# Mutating a nanobody against a PilZ domain-containing protein

The target was a PilZ domain-containing protein from unclassified Betaproteobacteria.

Target sequence: MRNRELRGEARISVRQRGTLKAEIDWFPCLIQDMSGSGFLVLCSREVVVGQVLDFRCELFPGKRLECKIEVRHVSDAGVGTRIVEIDQRGADLCQLYLQEQYSERLNRSG

Starting nanobody, numbered sequentially along the chain: EVQLVESGGGVVQPGGSLRLSCAASGSFTSNNVMAWYRQAPGKQRELVALIFSDGPSDSADSVKGRFTISRVNAKDTVYLQMNSLRPEDTALYYCYMNDLGGEEIPDYWGQGTLVTVSS

Modelled complex:
């Protein structure tokens, strides 16, 4: 019960660049927000709800996240996605990145 | 508005080399990606390589080790050095830009430059 209340996911505004792949077509995207479970992305290609895409992003210099994401919604604010396949290395990179982003925001407000 | 002008296409024998260039002009931000795509007859257009304005790059597996993308930001120009060319590299090669610096991320395409690899 308390764990359910603490399981809410904070989204962090970021301006990271990535790439998406649908079959053989790779194309750039901009990551607007992220959380532990997904990304809000902006891209010039049309995508549809339910589509699964390969996703790549260099979260730290020389350290690339790779995972699969599913399109959950498409709007003029962007493409909302959830992570559907990620290995432990990728999950650890995401968690580290999010923790560093939280720390940066708290330090700037201090 | 952005214009992309490709050059460097032509006819070359297998094993040969070509260098493609694309000059961008117009109004775009310093936060952008430039790329080369190609389309062979009867096939879907595919990414060949891309490069972000701050240097990170990537390329299709089919061209890794043979093609190198680079850019010179002071000239707003992207290059594709194509070595060890094969007949399957024959295609119309398009320059592409995606401007990532604003709220909209517009993309732009060149008209293409033809590369033919034949004996």
């Amino acid at each position: 019960m308390r764990n359910r209340e603490l399981r809410g996911e904070a989204r962090i505004s970021v301006r990271q660049r990535g790439t998406l792949k649908a079959e053989i077509d790779w194309f750039p995207c901009l990551i607007q927000d992220m959380s532990g479970s997904g990304f809000l992305v902006l891209c010039s290609r049309e995508v549809v709800v339910g589509q699964v895409l390969d996703f790549r992003c260099e979260l730290f210099p020389g350290k690339r996240l790779e995972c699969k994401i599913e399109v959950r919604h498409v709007s003029d604010a962007g493409v909302g996605t959830r992570i559907v396949e990620i290995d432990q290395r990728g999950a650890d990179l995401c968690q580290l990145y999010l923790q560093e982003q939280y720390s940066e925001r708290l330090n700037r407000s201090g | 508005e952005v214009q992309l002008v490709e050059s460097g296409g032509g006819v070359v024998q297998p094993g040969g080399s070509l260098r493609l260039s694309c000059a961008a002009s117009g109004s775009f931000t310093s936060n952008n990606v430039m790329a080369w795509y190609r389309q062979a007859p009867g096939k879907q257009r595919e990414l060949v390589a891309l490069i972000f304005s701050d240097g990170p790059s990537d390329s299709a597996d089919s061209v890794k080790g043979r093609f190198t993308i680079s850019r010179v930001n002071a000239k707003d120009t992207v290059y594709l050095q194509m070595n060890s060319l094969r007949p399957e590299d024959t295609a119309l090669y398009y320059c592409y830009m995606n401007d990532l610096g604003g709220e909209e991320i517009p993309d732009y395409w060149g008209q293409g430059t033809l590369v033919t690899v034949s004996s």

Every structure described here, and every gain, loss or tie in binding, was a computational estimate rather than a measurement.

1. Introducing F52T into the starting nanobody, the first template for mutation, decreased its predicted affinity for the target. Phe52, in the binder's CDR2 loop, had rested against Arg17 on a target strand. With threonine there, the complex could not be modelled with confidence. An aromatic ring offers arginine a broad, flat surface, which a small branched side chain probably could not replace.

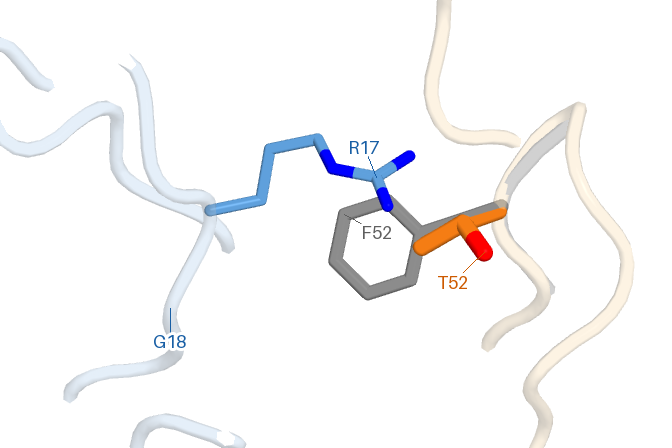
F52T is shown on the earlier design's pose, with the old side chain in gray, the new one in orange, and target Arg17 and Gly18 in blue. The close-ups each come from a single predicted structure, whose polar contacts are dashed; the text follows the consensus of the predictions, so the two can differ.

2. Relative to the template, F52R was predicted to strongly disfavor complex formation. No reliable binding arrangement emerged. This mutation removed the same ring and also put a positive charge beside target Arg17, so repulsion may explain why it fared worse than threonine. Phe52 stayed.

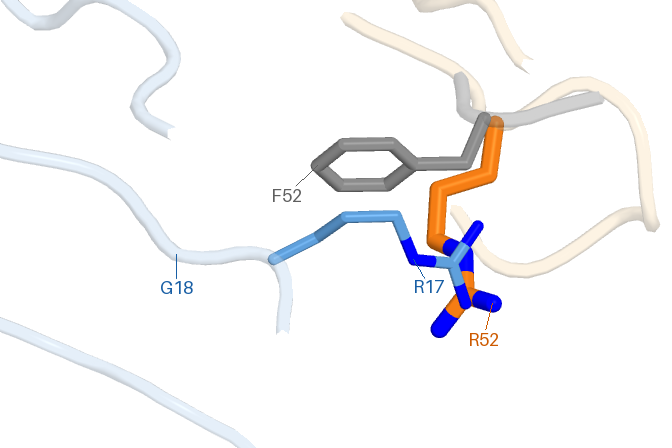
The F52R variant is overlaid on the earlier pose, beside target Arg17 and Gly18.

3. Given E103T, the variant was expected to surpass the template in binding the target. Glu103 in CDR3 had only grazed target Leu42, and threonine did the same, so the contacts did not explain the gain. A smaller, uncharged residue may simply have been easier to accommodate near a hydrophobic side chain. This variant became the template.

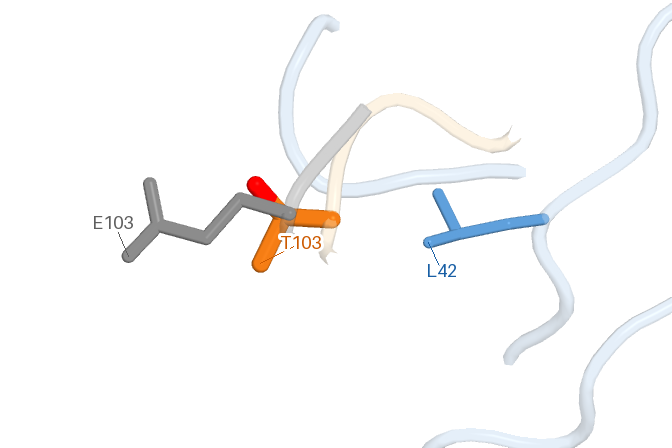
E103T is shown with target Leu42.

4. The predicted binding outcome for D54E, compared with the new template, was a large loss. Asp54 in CDR2 had formed a salt bridge with target Arg17, whereas the glutamate variant could not be placed reliably on the target. Glutamate keeps the charge and adds one methylene group, which suggested that reach and geometry mattered here along with charge. Asp54 was retained.

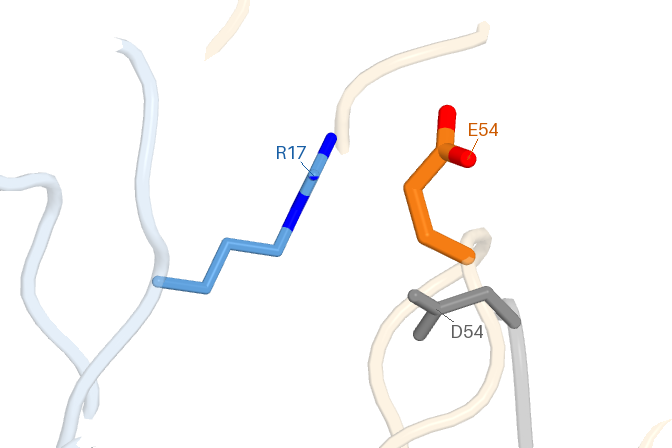
D54E is shown with target Arg17.

5. Introducing N98W into CDR3 lowered the binder's predicted affinity. Asn98 had lain against target Pro28, and tryptophan extended that contact to Cys29, Leu42, Cys43 and Ser44. Binder Leu50 and Pro56 also gained packing against target Pro28 and Arg17, respectively. However, binder Tyr96 lost its packing with target Pro28, as did binder Ile105 with target Cys43. The bulky ring may have displaced contacts worth more than those it added, and it was not kept.

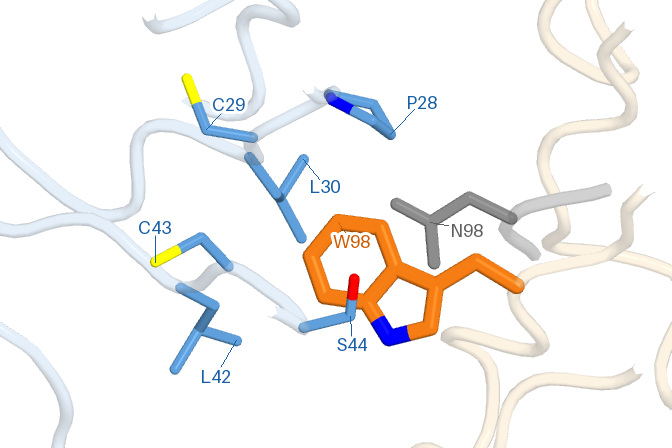
N98W appears among target Pro28, Cys29, Leu30, Leu42, Cys43 and Ser44.

6. Relative to the template, P106T seemed in the predictions to greatly disfavor complex formation. Pro106 in CDR3 had made no consistent contact with the target, and the variant gave no trustworthy complex, so contacts offered no explanation. Proline restricts the backbone, and it may have positioned its neighbors Ile105 and Asp107, which both met the target. The template was unchanged.

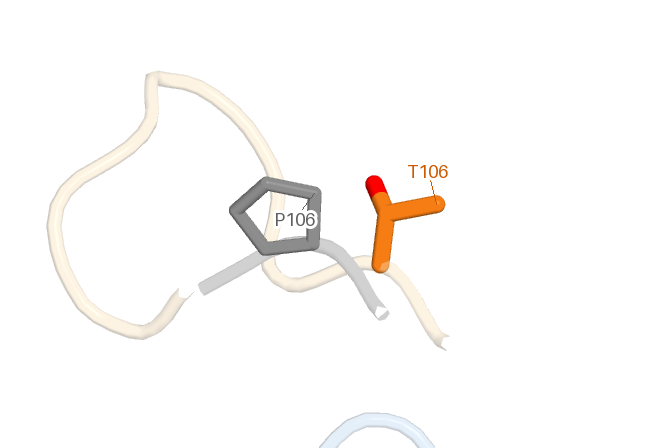
P106T is shown with no target residue near enough to draw.

7. Given G101P, the variant was expected to roughly equal the template in binding. Gly101 in CDR3 had brushed target Arg15, while proline sat against target Gln16, with the nanobody in a different pose. Exchanging a flexible residue for a rigid one thus altered the modelled arrangement without a clear benefit, and the template kept its glycine.

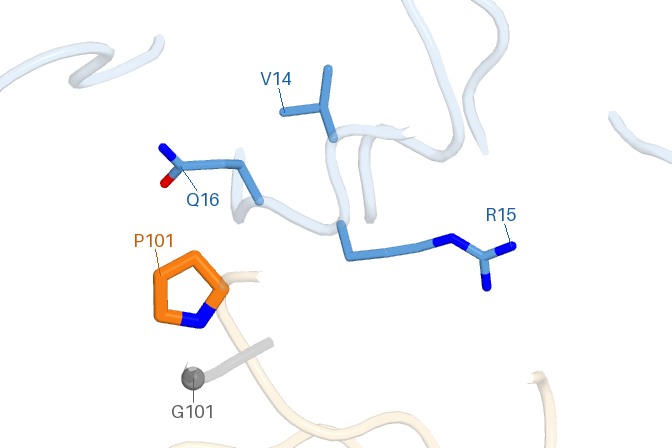
G101P is shown near target Val14, Arg15 and Gln16, with the old binder laid onto the new pose.

8. For Y96L, the computed binding outcome against the template was a heavy loss. Tyr96, at the base of CDR3, had both packed against target Pro28 and hydrogen-bonded to target Ser44. The leucine variant had no dependable placement. Leucine is hydrophobic but has neither a flat ring to lay against proline nor a hydroxyl, so it probably filled neither role well. Tyr96 remained.

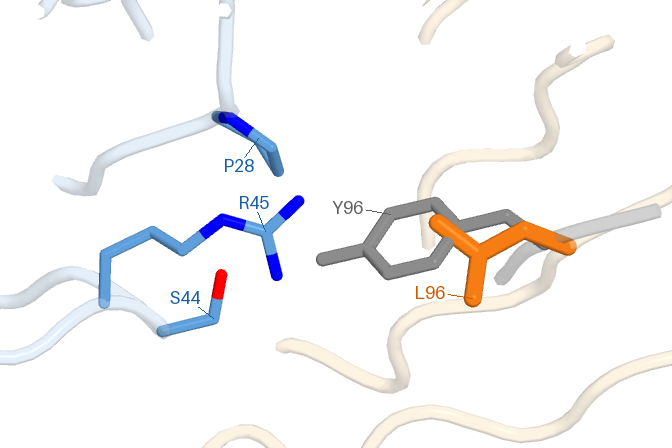
Y96L is shown with target Pro28, Ser44 and Arg45.

9. Introducing D58Q into CDR2 increased the binder's predicted affinity. Asp58 had formed salt bridges with target Arg56 and Arg64. Glutamine instead lay against target Thr19 and hydrogen-bonded to it, while the binder's framework Arg45 gained a salt bridge to target Asp25. Giving up charge pairs might look costly, but exposed ones often contribute little, and the longer, neutral amide may have allowed a better fit along the target's strands. D58Q joined E103T in the template.

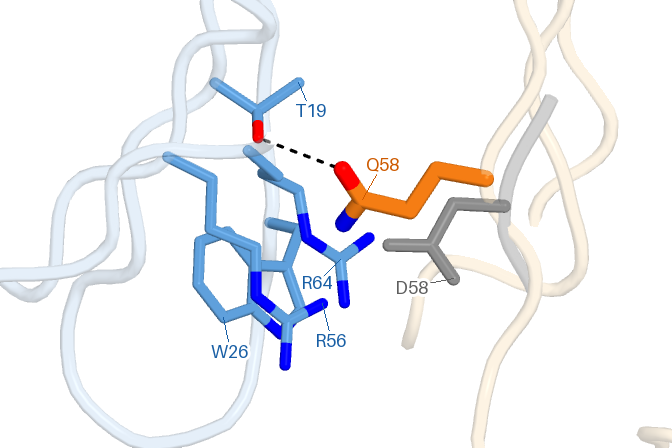
D58Q is shown with target Thr19, Trp26, Arg56 and Arg64.

10. Relative to that template, N31W was predicted to sharply disfavor complex formation. Asn31 in CDR1 had made only glancing contact with target Arg15 and Arg17. Tryptophan can stack against arginine, yet this variant yielded no convincing complex. There may have been too little room for so large a ring, and the mutation was dropped.

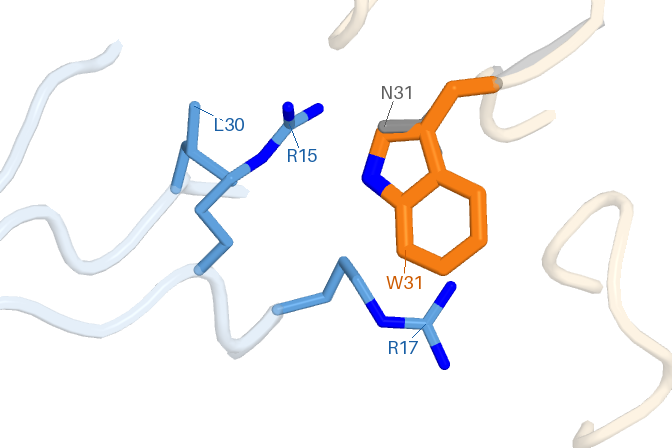
The N31W variant is overlaid on the earlier pose, near target Arg15, Arg17 and Leu30.

11. Given S53D, the variant was expected to bind the target better than the template did. Ser53 in CDR2 had lacked a stable partner on the target, whereas aspartate formed a salt bridge with target Arg17. Binder Asp54 already paired with that arginine, whose guanidinium group can engage more than one carboxylate. The added charge probably reinforced this site, and S53D was carried forward.

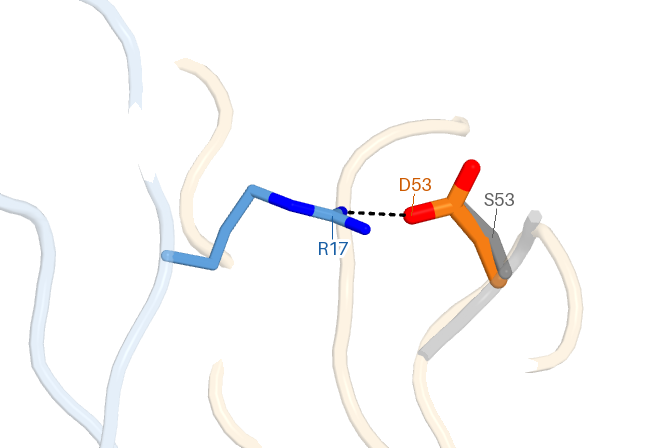
S53D is shown with target Arg17.

12. The predicted binding outcome for I105A, measured against the updated template's prediction, was a large loss. Ile105 in CDR3 had nestled against target Leu42 and Cys43, and with alanine the binder's position became uncertain. A lone methyl group probably could not reach across this hydrophobic patch. The template kept Ile105.

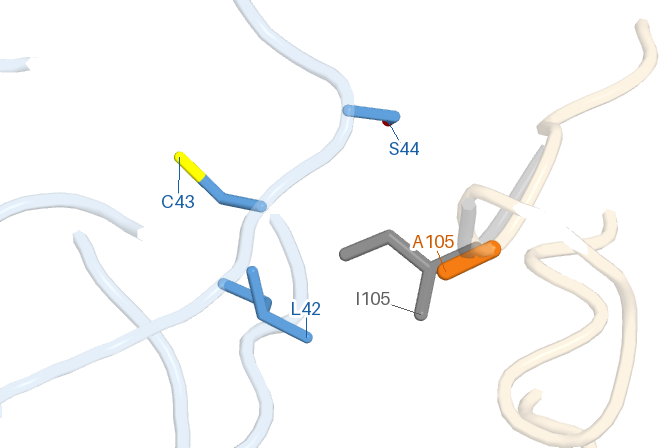
The I105A variant is overlaid on the earlier pose, beside target Leu42, Cys43 and Ser44.

13. Introducing N98W again, now into a template carrying D58Q and S53D, greatly decreased predicted affinity. Asn98 had still been in contact with target Pro28, but this time tryptophan gave no credible complex. The mutation was therefore unfavorable in both backgrounds, perhaps more so here because the revised interface had less freedom to shift around it. Asn98 stayed.

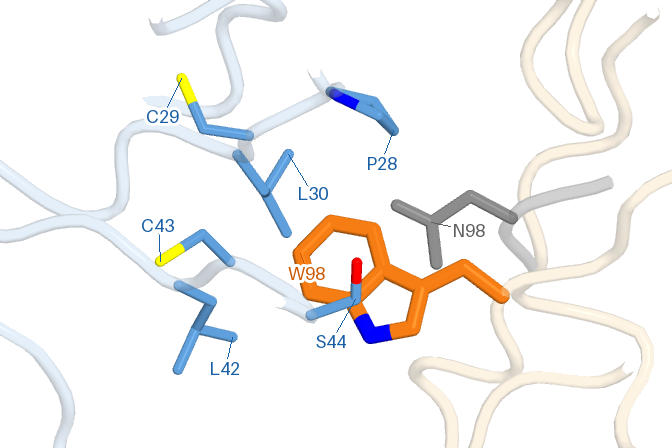
N98W is shown in this template with target Pro28, Cys29, Leu30, Leu42, Cys43 and Ser44.

14. Relative to the template, D54H was computed to strongly disfavor complex formation. Histidine replaced the salt bridge to target Arg17 with a hydrogen bond and packing. Binder Asn31 also gained a hydrogen bond to that arginine, and binder Phe52 gained contact with target Gly18. These additions apparently did not make up for the lost charge, even with Asp53 next door. Together with D54E, this suggested that the position needed a side chain both short and acidic, and Asp54 remained.

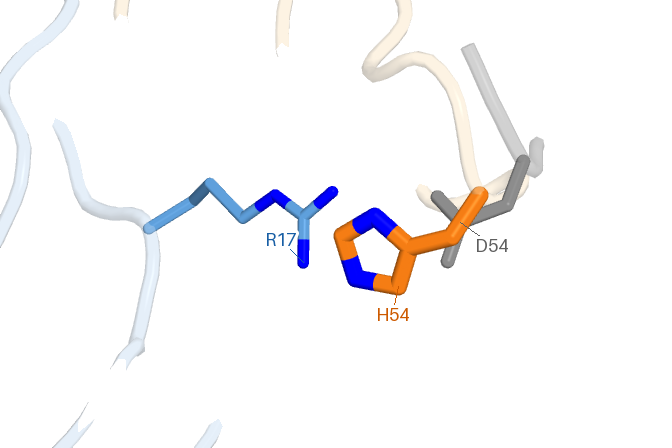
D54H is shown with target Arg17.

15. Given P56S, the variant was expected to fall far short of the template in binding. Pro56 in CDR2 had lightly touched target Arg17 and Glu58, and serine kept only the faint contact with Arg17. So small a change in contacts did not account for the result. Proline may instead have held the turn that presented binder residues 52 to 54 to the target, and it stayed in the template.

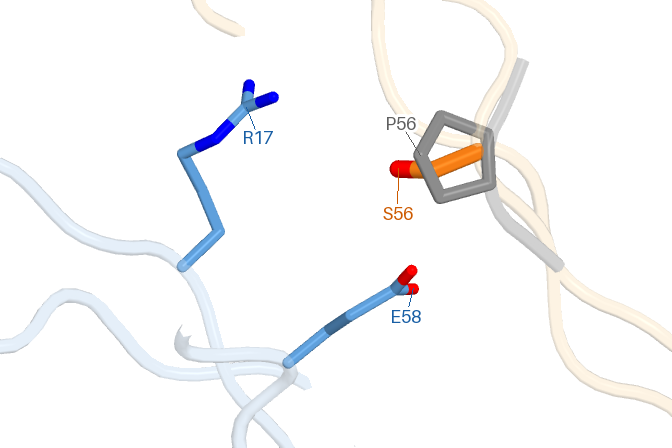
P56S is shown with target Arg17 and Glu58.

16. For L100I, the modelled binding outcome compared with the template was a large loss. Leu100 in CDR3 had leaned on target Arg17, while the isoleucine variant could not be positioned with confidence. The two residues are isomers, but isoleucine branches closer to the backbone, which may have spoiled the fit or changed the loop's shape. The mutation was not kept.

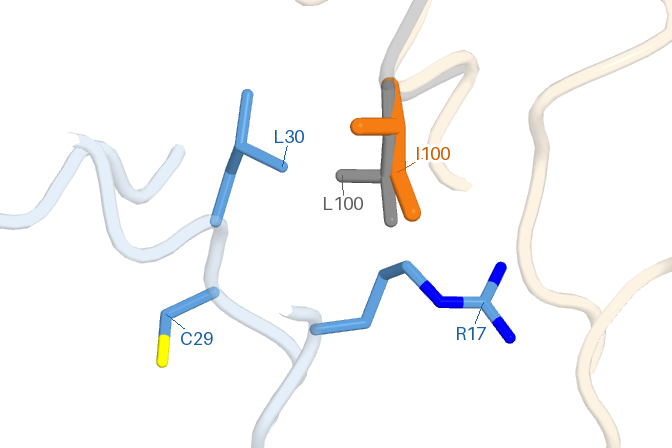
The L100I variant is overlaid on the earlier pose, near target Arg17, Cys29 and Leu30.

The best design overall was S53D/D58Q/E103T. It was predicted to bind far better than the starting nanobody, although confidence in its modelled interface was only moderate.

Final sequence: EVQLVESGGGVVQPGGSLRLSCAASGSFTSNNVMAWYRQAPGKQRELVALIFDDGPSQSADSVKGRFTISRVNAKDTVYLQMNSLRPEDTALYYCYMNDLGGTEIPDYWGQGTLVTVSS

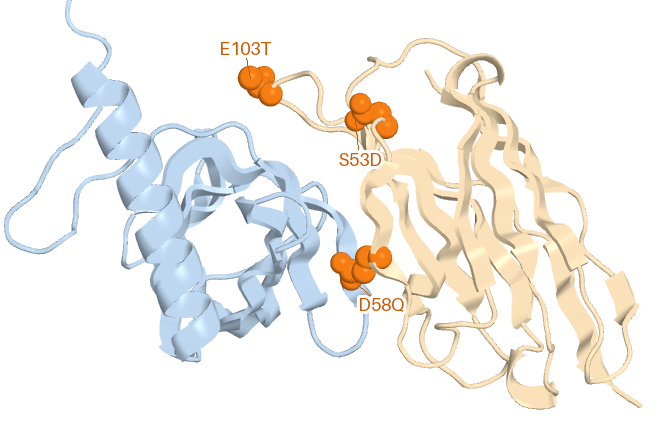
The final complex is shown with the target in pale blue, the binder in pale orange and the S53D/D58Q/E103T side chains as orange spheres.

The predictions favored a binder that surrounded target Arg17, with an aromatic ring at position 52, short acidic side chains at 53 and 54, and leucine at 100. They also favored close packing around target Pro28 and Leu42 to Ser44, supplied by the ring and hydroxyl of binder Tyr96, a compact Asn98 and a hydrophobic Ile105. At binder position 58, a neutral amide that reached target Thr19 did better than aspartate, and at 103 threonine did better than glutamate.

Other contacts in the final model went untested by mutation. Binder Val33 met target Pro28, binder Leu50 met target Thr19, and binder Asp107 hydrogen-bonded to target Ser44. The framework residues Tyr37, Gln44, Arg45 and Leu47 lined the target from Ile24 to Trp26, although binder Arg45 also sat near the like charge of the target's own Arg45.

The predictions argued against tryptophan at binder positions 31 and 98, a positive charge at 52, smaller side chains at 52, 96 and 105, and replacing the prolines at 56 and 106. Near target Arg17, even conservative swaps were costly. Overall, they favored side chains of well-matched length, shape and charge over those that merely added contacts.